Student: The target is a bacterial MoaD/ThiS family protein: METIMTRILYFGRVGERLGPDGRLELPVGGLAVREIRRRLAARDEVAADALLRPDVRASVDLVVVGEDALARPDQEIAFFSLFSGG

The starting nanobody is: QVQLQESGGGLVQAGGSLRLSCAVSGSLSDIDLLDWYRQAPGKQRELVASLPKEGGANYADSVKGRFTITRDNAKNTVYLQMNSLKPEDTAVYYCHALALVYVGEERINHYWGQGTQVTVSS

Tutor: Every structure and binding outcome here comes from computation, not measurement.

Student: Numbering sequentially along each chain, what does Ser50Asn in the binder's CDR2 do?

Tutor: Predicted binding is essentially unchanged. Ser50 only grazes target Gly12, while the longer Asn rests against it. Elsewhere, binder Pro52 loses target Phe83, and binder Asp61 moves away from the like-charged target Glu16. These shifts may cancel, and the starting design remains the incumbent.

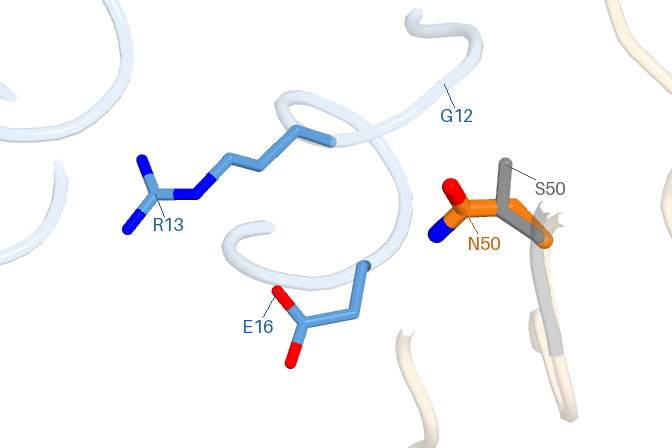
Ser50Asn near target Gly12, Arg13 and Glu16, with the old side chain gray, the new one orange and target residues blue. In every panel, a dashed line is a polar contact in that particular model; the discussion ignores those that don't recur across predictions.

Student: What about Ile108Arg in CDR3?

Tutor: Predicted affinity decreases sharply. Ile108 lies against target Ser59, Leu62 and Phe80, and its backbone hydrogen-bonds to that of Leu62. The mutant has no reliably modelled placement, probably because this largely hydrophobic patch accommodates a charge poorly.

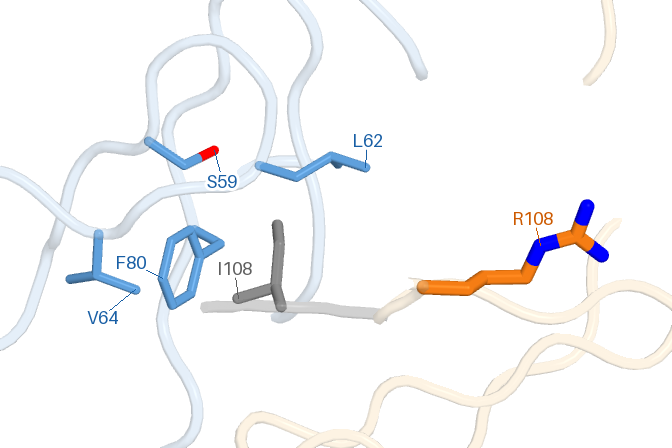
Ile108Arg, overlaid on the earlier pose, with target Ser59, Leu62, Val64 and Phe80.

Student: And Tyr59Pro/His110Tyr?

Tutor: Predicted binding is improved, making this the incumbent. In CDR3, His110 touches target Phe11. Tyr keeps that contact, reaches target Leu62 and hydrogen-bonds to target Glu76, plausibly because it offers both a larger ring and a hydroxyl. In CDR2, Tyr59 merely brushes target Glu16, and Pro makes no lasting contact. The contacts point toward Tyr110, but neither change is tested alone.

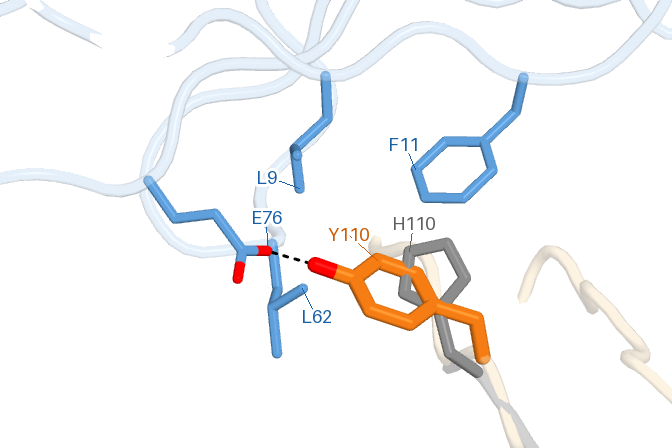
His110Tyr with target Leu9, Phe11, Leu62 and Glu76.

Student: How does Asn58Tyr in CDR2 compare?

Tutor: Predicted affinity stays about level, so the change is not kept. Asn58 hydrogen-bonds to target Glu16. Tyr bonds instead to the backbone of target Arg13 and leans on Arg13, Glu16 and Ser84. However, binder Asp61 ends up near target Glu16, and repulsion may offset the added contact.

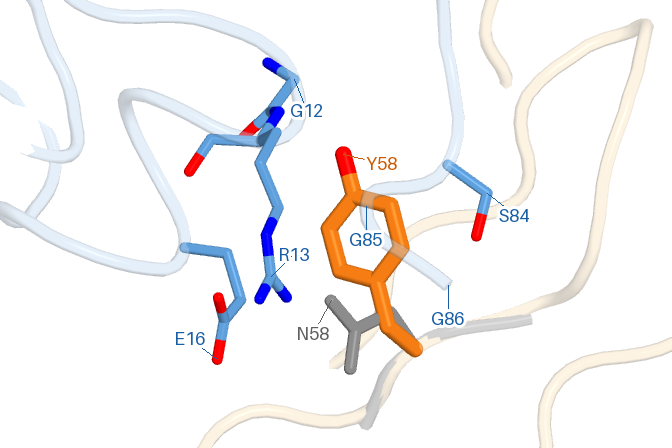
Asn58Tyr with target Gly12, Arg13, Glu16, Ser84, Gly85 and Gly86.

Student: What happens with Leu98Phe in CDR3?

Tutor: It is predicted to improve binding and joins the incumbent. Leu98 reaches only target Phe11, whereas Phe spans target Phe11, Phe80 and Leu82. The broad ring likely covers this hydrophobic surface more completely. Binder Tyr110 also gains target Leu9, although binder Leu33 loses Phe11.

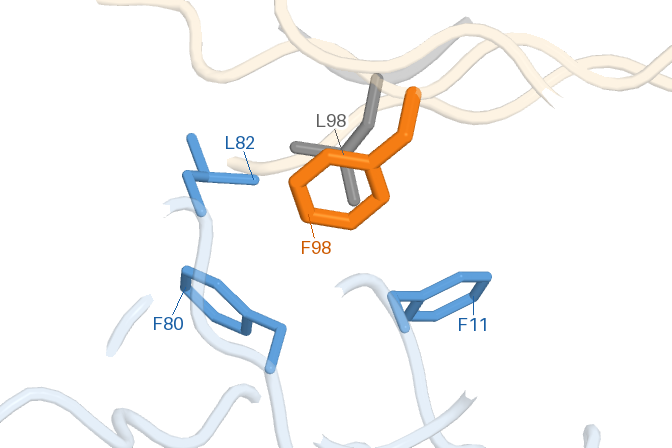
Leu98Phe with target Phe11, Phe80 and Leu82.

Student: And Leu33Ile/Pro52Ala/Gly56Pro/Asn58Tyr?

Tutor: Predicted affinity increases, and the whole set is carried forward. In CDR1, Ile33 adds target Gly12 to Leu's contact with target Leu82. In CDR2, Pro52 hardly meets Leu82, but Ala settles against target Phe83 and Ser84, making a backbone hydrogen bond to Ser84. Pro56 also makes one to Ser84, where Gly had no stable contact. Tyr58 rests on target Glu16 and Gly85, while the hydrogen bonds to Glu16 from Asn58 and binder Ser50 disappear. CDR2 seems to fit the target's C-terminal tail better, though no single change can take the credit.

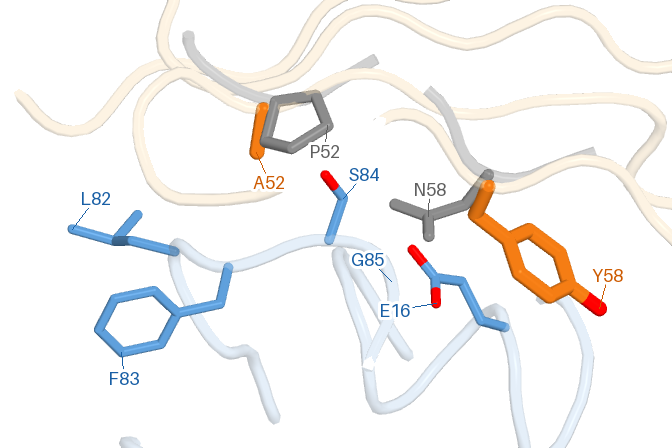
Asn58Tyr and Pro52Ala with target Glu16, Leu82, Phe83, Ser84 and Gly85.

Student: What does Glu54Met/Leu100Tyr do?

Tutor: It leaves predicted binding about the same, and the incumbent stands. In CDR2, Met54 keeps Glu's contact with target Phe83 and adds a backbone hydrogen bond with target Ser84. In CDR3, Tyr100 covers target Phe80 and Leu82 as Leu does, and adds Val64. Binder Arg107 loses target Leu62, but the contacts do not clearly explain why the additions bring nothing.

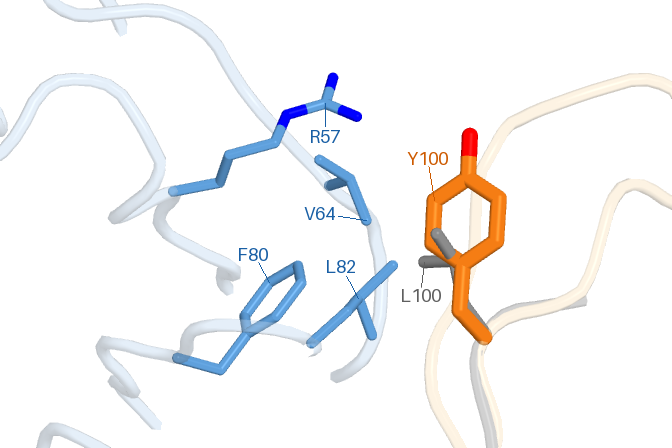
Leu100Tyr with target Arg57, Val64, Phe80 and Leu82.

Student: How about Ala52Val/Glu54Asp/Leu100Met/Glu106Gln?

Tutor: Predicted binding is greatly reduced, with no trustworthy pose. In the incumbent, Ala52 and Glu54 meet target Phe83, Leu100 covers target Phe80 and Leu82, and Glu106 in CDR3 forms a salt bridge with target Arg57. Val might crowd the tail, and neutral Gln cannot form that bridge, but the cause is unresolved.

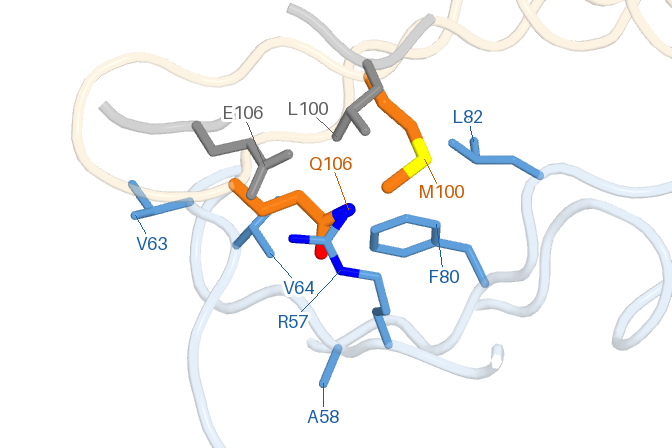
Glu106Gln and Leu100Met, overlaid on the earlier pose, with target Arg57, Ala58, Val63, Val64, Phe80 and Leu82.

Student: And Glu106Trp alone?

Tutor: Predicted binding is roughly unchanged, so Glu stays. Trp gives up the salt bridge with target Arg57 but retains the packing and backbone hydrogen bond with target Val64. The charge therefore looks dispensable, at least when a large ring replaces it.

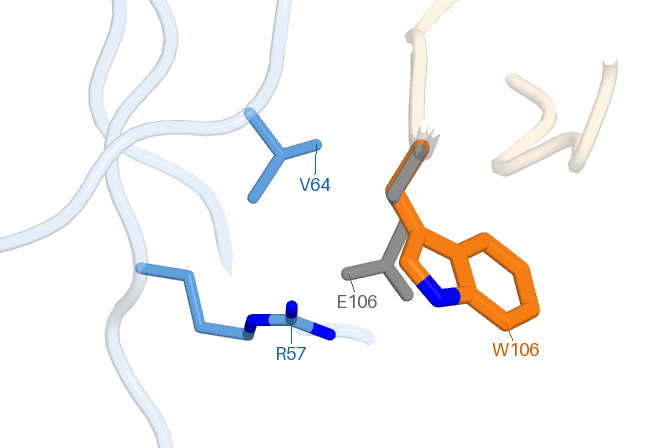
Glu106Trp with target Arg57 and Val64.

Student: What about Ile108Asp?

Tutor: This is predicted to impair binding severely. Ile's fit against target Ser59, Leu62 and Phe80 gives way to an uncertain pose. Since Arg fares similarly, the site appears to favor a nonpolar side chain over either charge.

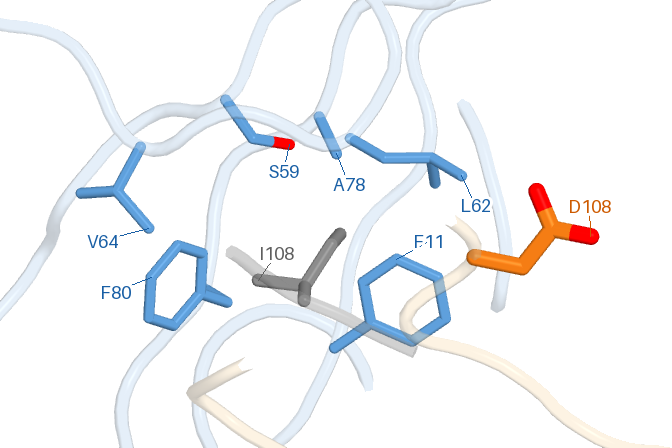
Ile108Asp, overlaid on the earlier pose, with target Phe11, Ser59, Leu62, Val64, Ala78 and Phe80.

Student: How does Pro56Arg/Phe98Leu fare?

Tutor: Predicted affinity falls steeply. Arg56 lacks Pro's backbone hydrogen bond to target Ser84 and only skims the tail. Leu98 keeps target Phe11 but loses Phe80 and Leu82. That reversal undoes an earlier gain and probably contributes, though Arg may too.

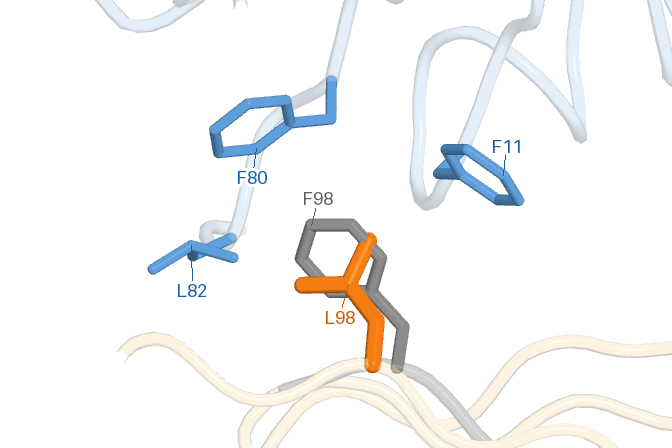
Phe98Leu with target Phe11, Phe80 and Leu82.

Student: And Ser50Thr/Leu51Ile/Gly55Arg/Leu100Trp?

Tutor: Predicted binding is much reduced. Thr50 still touches target Glu16, and Trp100 still covers target Phe80 and Leu82. Ile51 loses Leu's faint contact with target Ser84, and Arg55, like Gly, scarcely meets the tail. The clearest loss is indirect: binder Ala52 lets go of target Phe83 and Ser84, hydrogen bond included. Its altered neighbors may be reshaping CDR2.

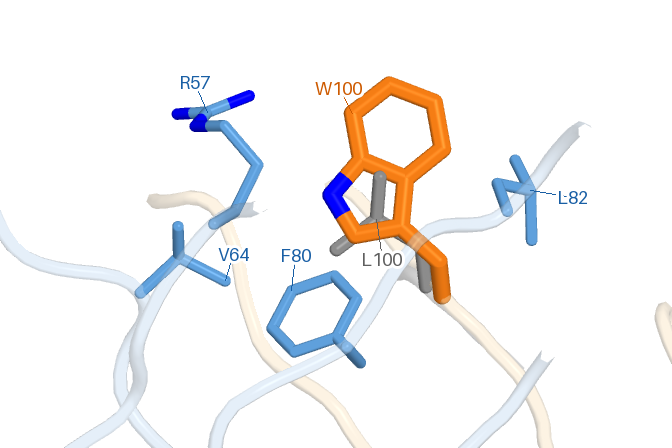
Leu100Trp with target Arg57, Val64, Phe80 and Leu82.

Student: What comes of Tyr58Ser/Phe98Leu?

Tutor: The pair is predicted to impair binding substantially. Ser58 trades Tyr's packing on target Glu16 and Gly85 for a hydrogen bond to Glu16 and contact with target Ser84. Leu98 again reaches only target Phe11, while binder Leu100 loses target Phe80 and binder Asp32 loses target Leu82. The new polar bond apparently cannot make up for thinner hydrophobic coverage.

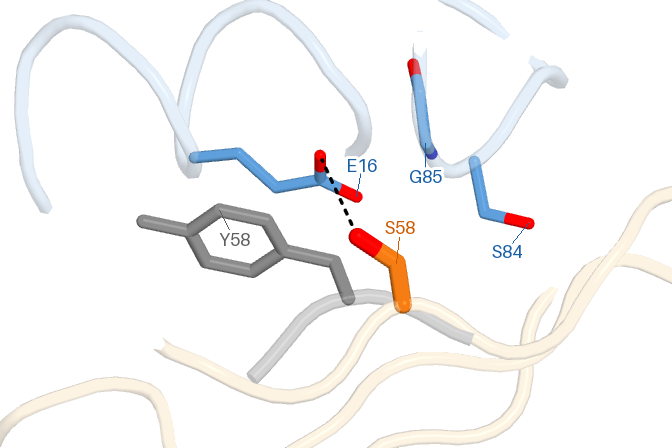
Tyr58Ser with target Glu16, Ser84 and Gly85.

Student: And Phe98Ile/Glu106His?

Tutor: Predicted affinity decreases markedly, and the mutant cannot be placed reliably. It removes both the ring spanning target Phe11, Phe80 and Leu82 and the charge paired with target Arg57. Since position 106 tolerates Trp, Ile98 is the likelier cause, although His is not tested alone.

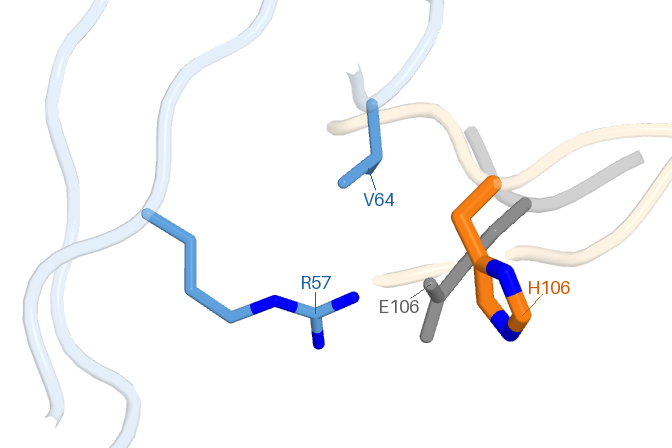
Glu106His, overlaid on the earlier pose, with target Arg57 and Val64.

Student: What does Ser50Ile do?

Tutor: Predicted binding is reduced. Ser50 sits against target Glu16, which Ile hardly reaches. Binder Ala52 and Pro56 both lose their backbone hydrogen bonds to target Ser84. Polar Asn is tolerated in the starting design, so Ile's branched, nonpolar shape may be what unsettles the loop.

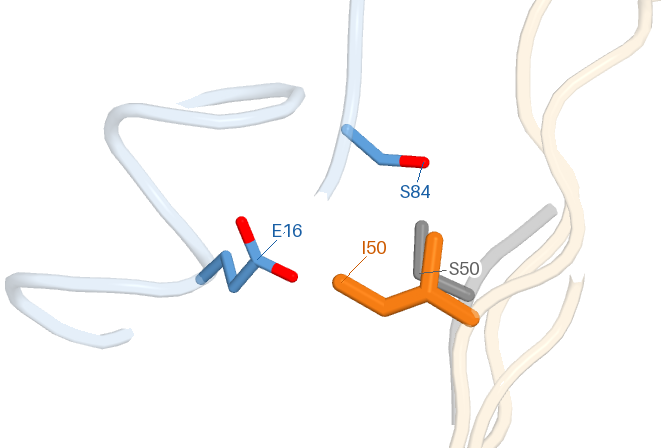
Ser50Ile with target Glu16 and Ser84.

Student: How about Asp32Glu/Phe98Val/Leu100Asn/Tyr110Val?

Tutor: There is a large drop in predicted affinity, and no dependable pose. In the incumbent, Asp32 in CDR1, Phe98 and Leu100 all touch target Leu82, while Phe98 and Tyr110 share target Phe11. Removing both rings and making position 100 polar probably strips away much of the hydrophobic interface, but individual effects cannot be separated.

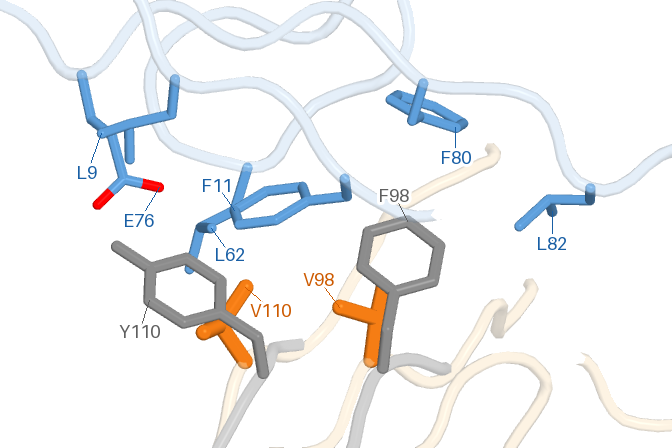
Tyr110Val and Phe98Val with target Leu9, Phe11, Leu62, Glu76, Phe80 and Leu82.

Student: And Tyr110Glu?

Tutor: Predicted binding is severely reduced, leaving the pose uncertain. Tyr110 lies against target Leu9, Phe11 and Leu62 and hydrogen-bonds to target Glu76. Glu would remove the ring and bring a negative charge near Glu76, both plausible penalties.

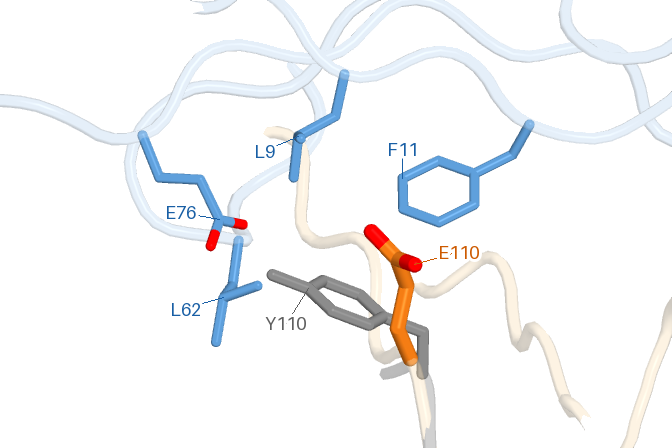
Tyr110Glu, overlaid on the earlier pose, with target Leu9, Phe11, Leu62 and Glu76.

Student: Which design is best overall?

Tutor: The incumbent, carrying Leu33Ile/Pro52Ala/Gly56Pro/Asn58Tyr/Tyr59Pro/Leu98Phe/His110Tyr. Its predicted binding is greatly improved over the start, and its interface is modelled with confidence.

Its sequence is: QVQLQESGGGLVQAGGSLRLSCAVSGSLSDIDILDWYRQAPGKQRELVASLAKEGPAYPADSVKGRFTITRDNAKNTVYLQMNSLKPEDTAVYYCHAFALVYVGEERINYYWGQGTQVTVSS

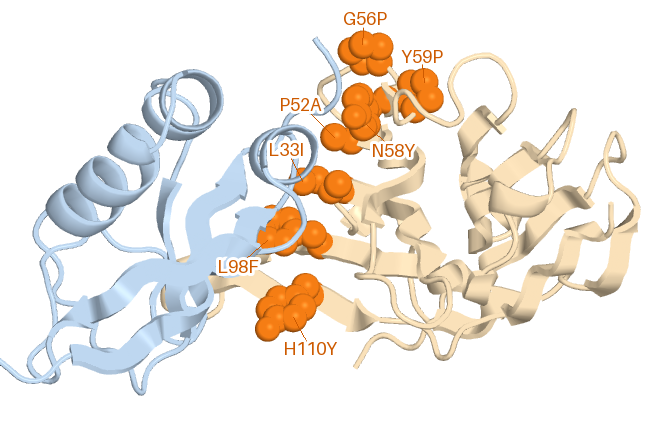
The final complex, with the target pale blue, the binder pale orange and side chains that differ from the start as orange spheres.

Student: So what does this target want from a binder?

Tutor: The predictions favor a CDR3 that covers its hydrophobic face. That means Phe at binder position 98 across target Phe11, Phe80 and Leu82, nonpolar Ile at 108 against target Leu62 and Phe80, and Tyr at 110 combining packing with a hydrogen bond to target Glu76. Binder position 106 appears more permissive, with Glu and Trp both keeping the backbone bond to target Val64.

They also favor a CDR2 that holds the tail through backbone hydrogen bonds to target Ser84, as binder Ala52 and Pro56 do within their set of changes, with a small polar residue at 50. They disfavor charge at 108, an acid at 110, aliphatic replacements for Phe98, and changes that pull CDR2 off the tail.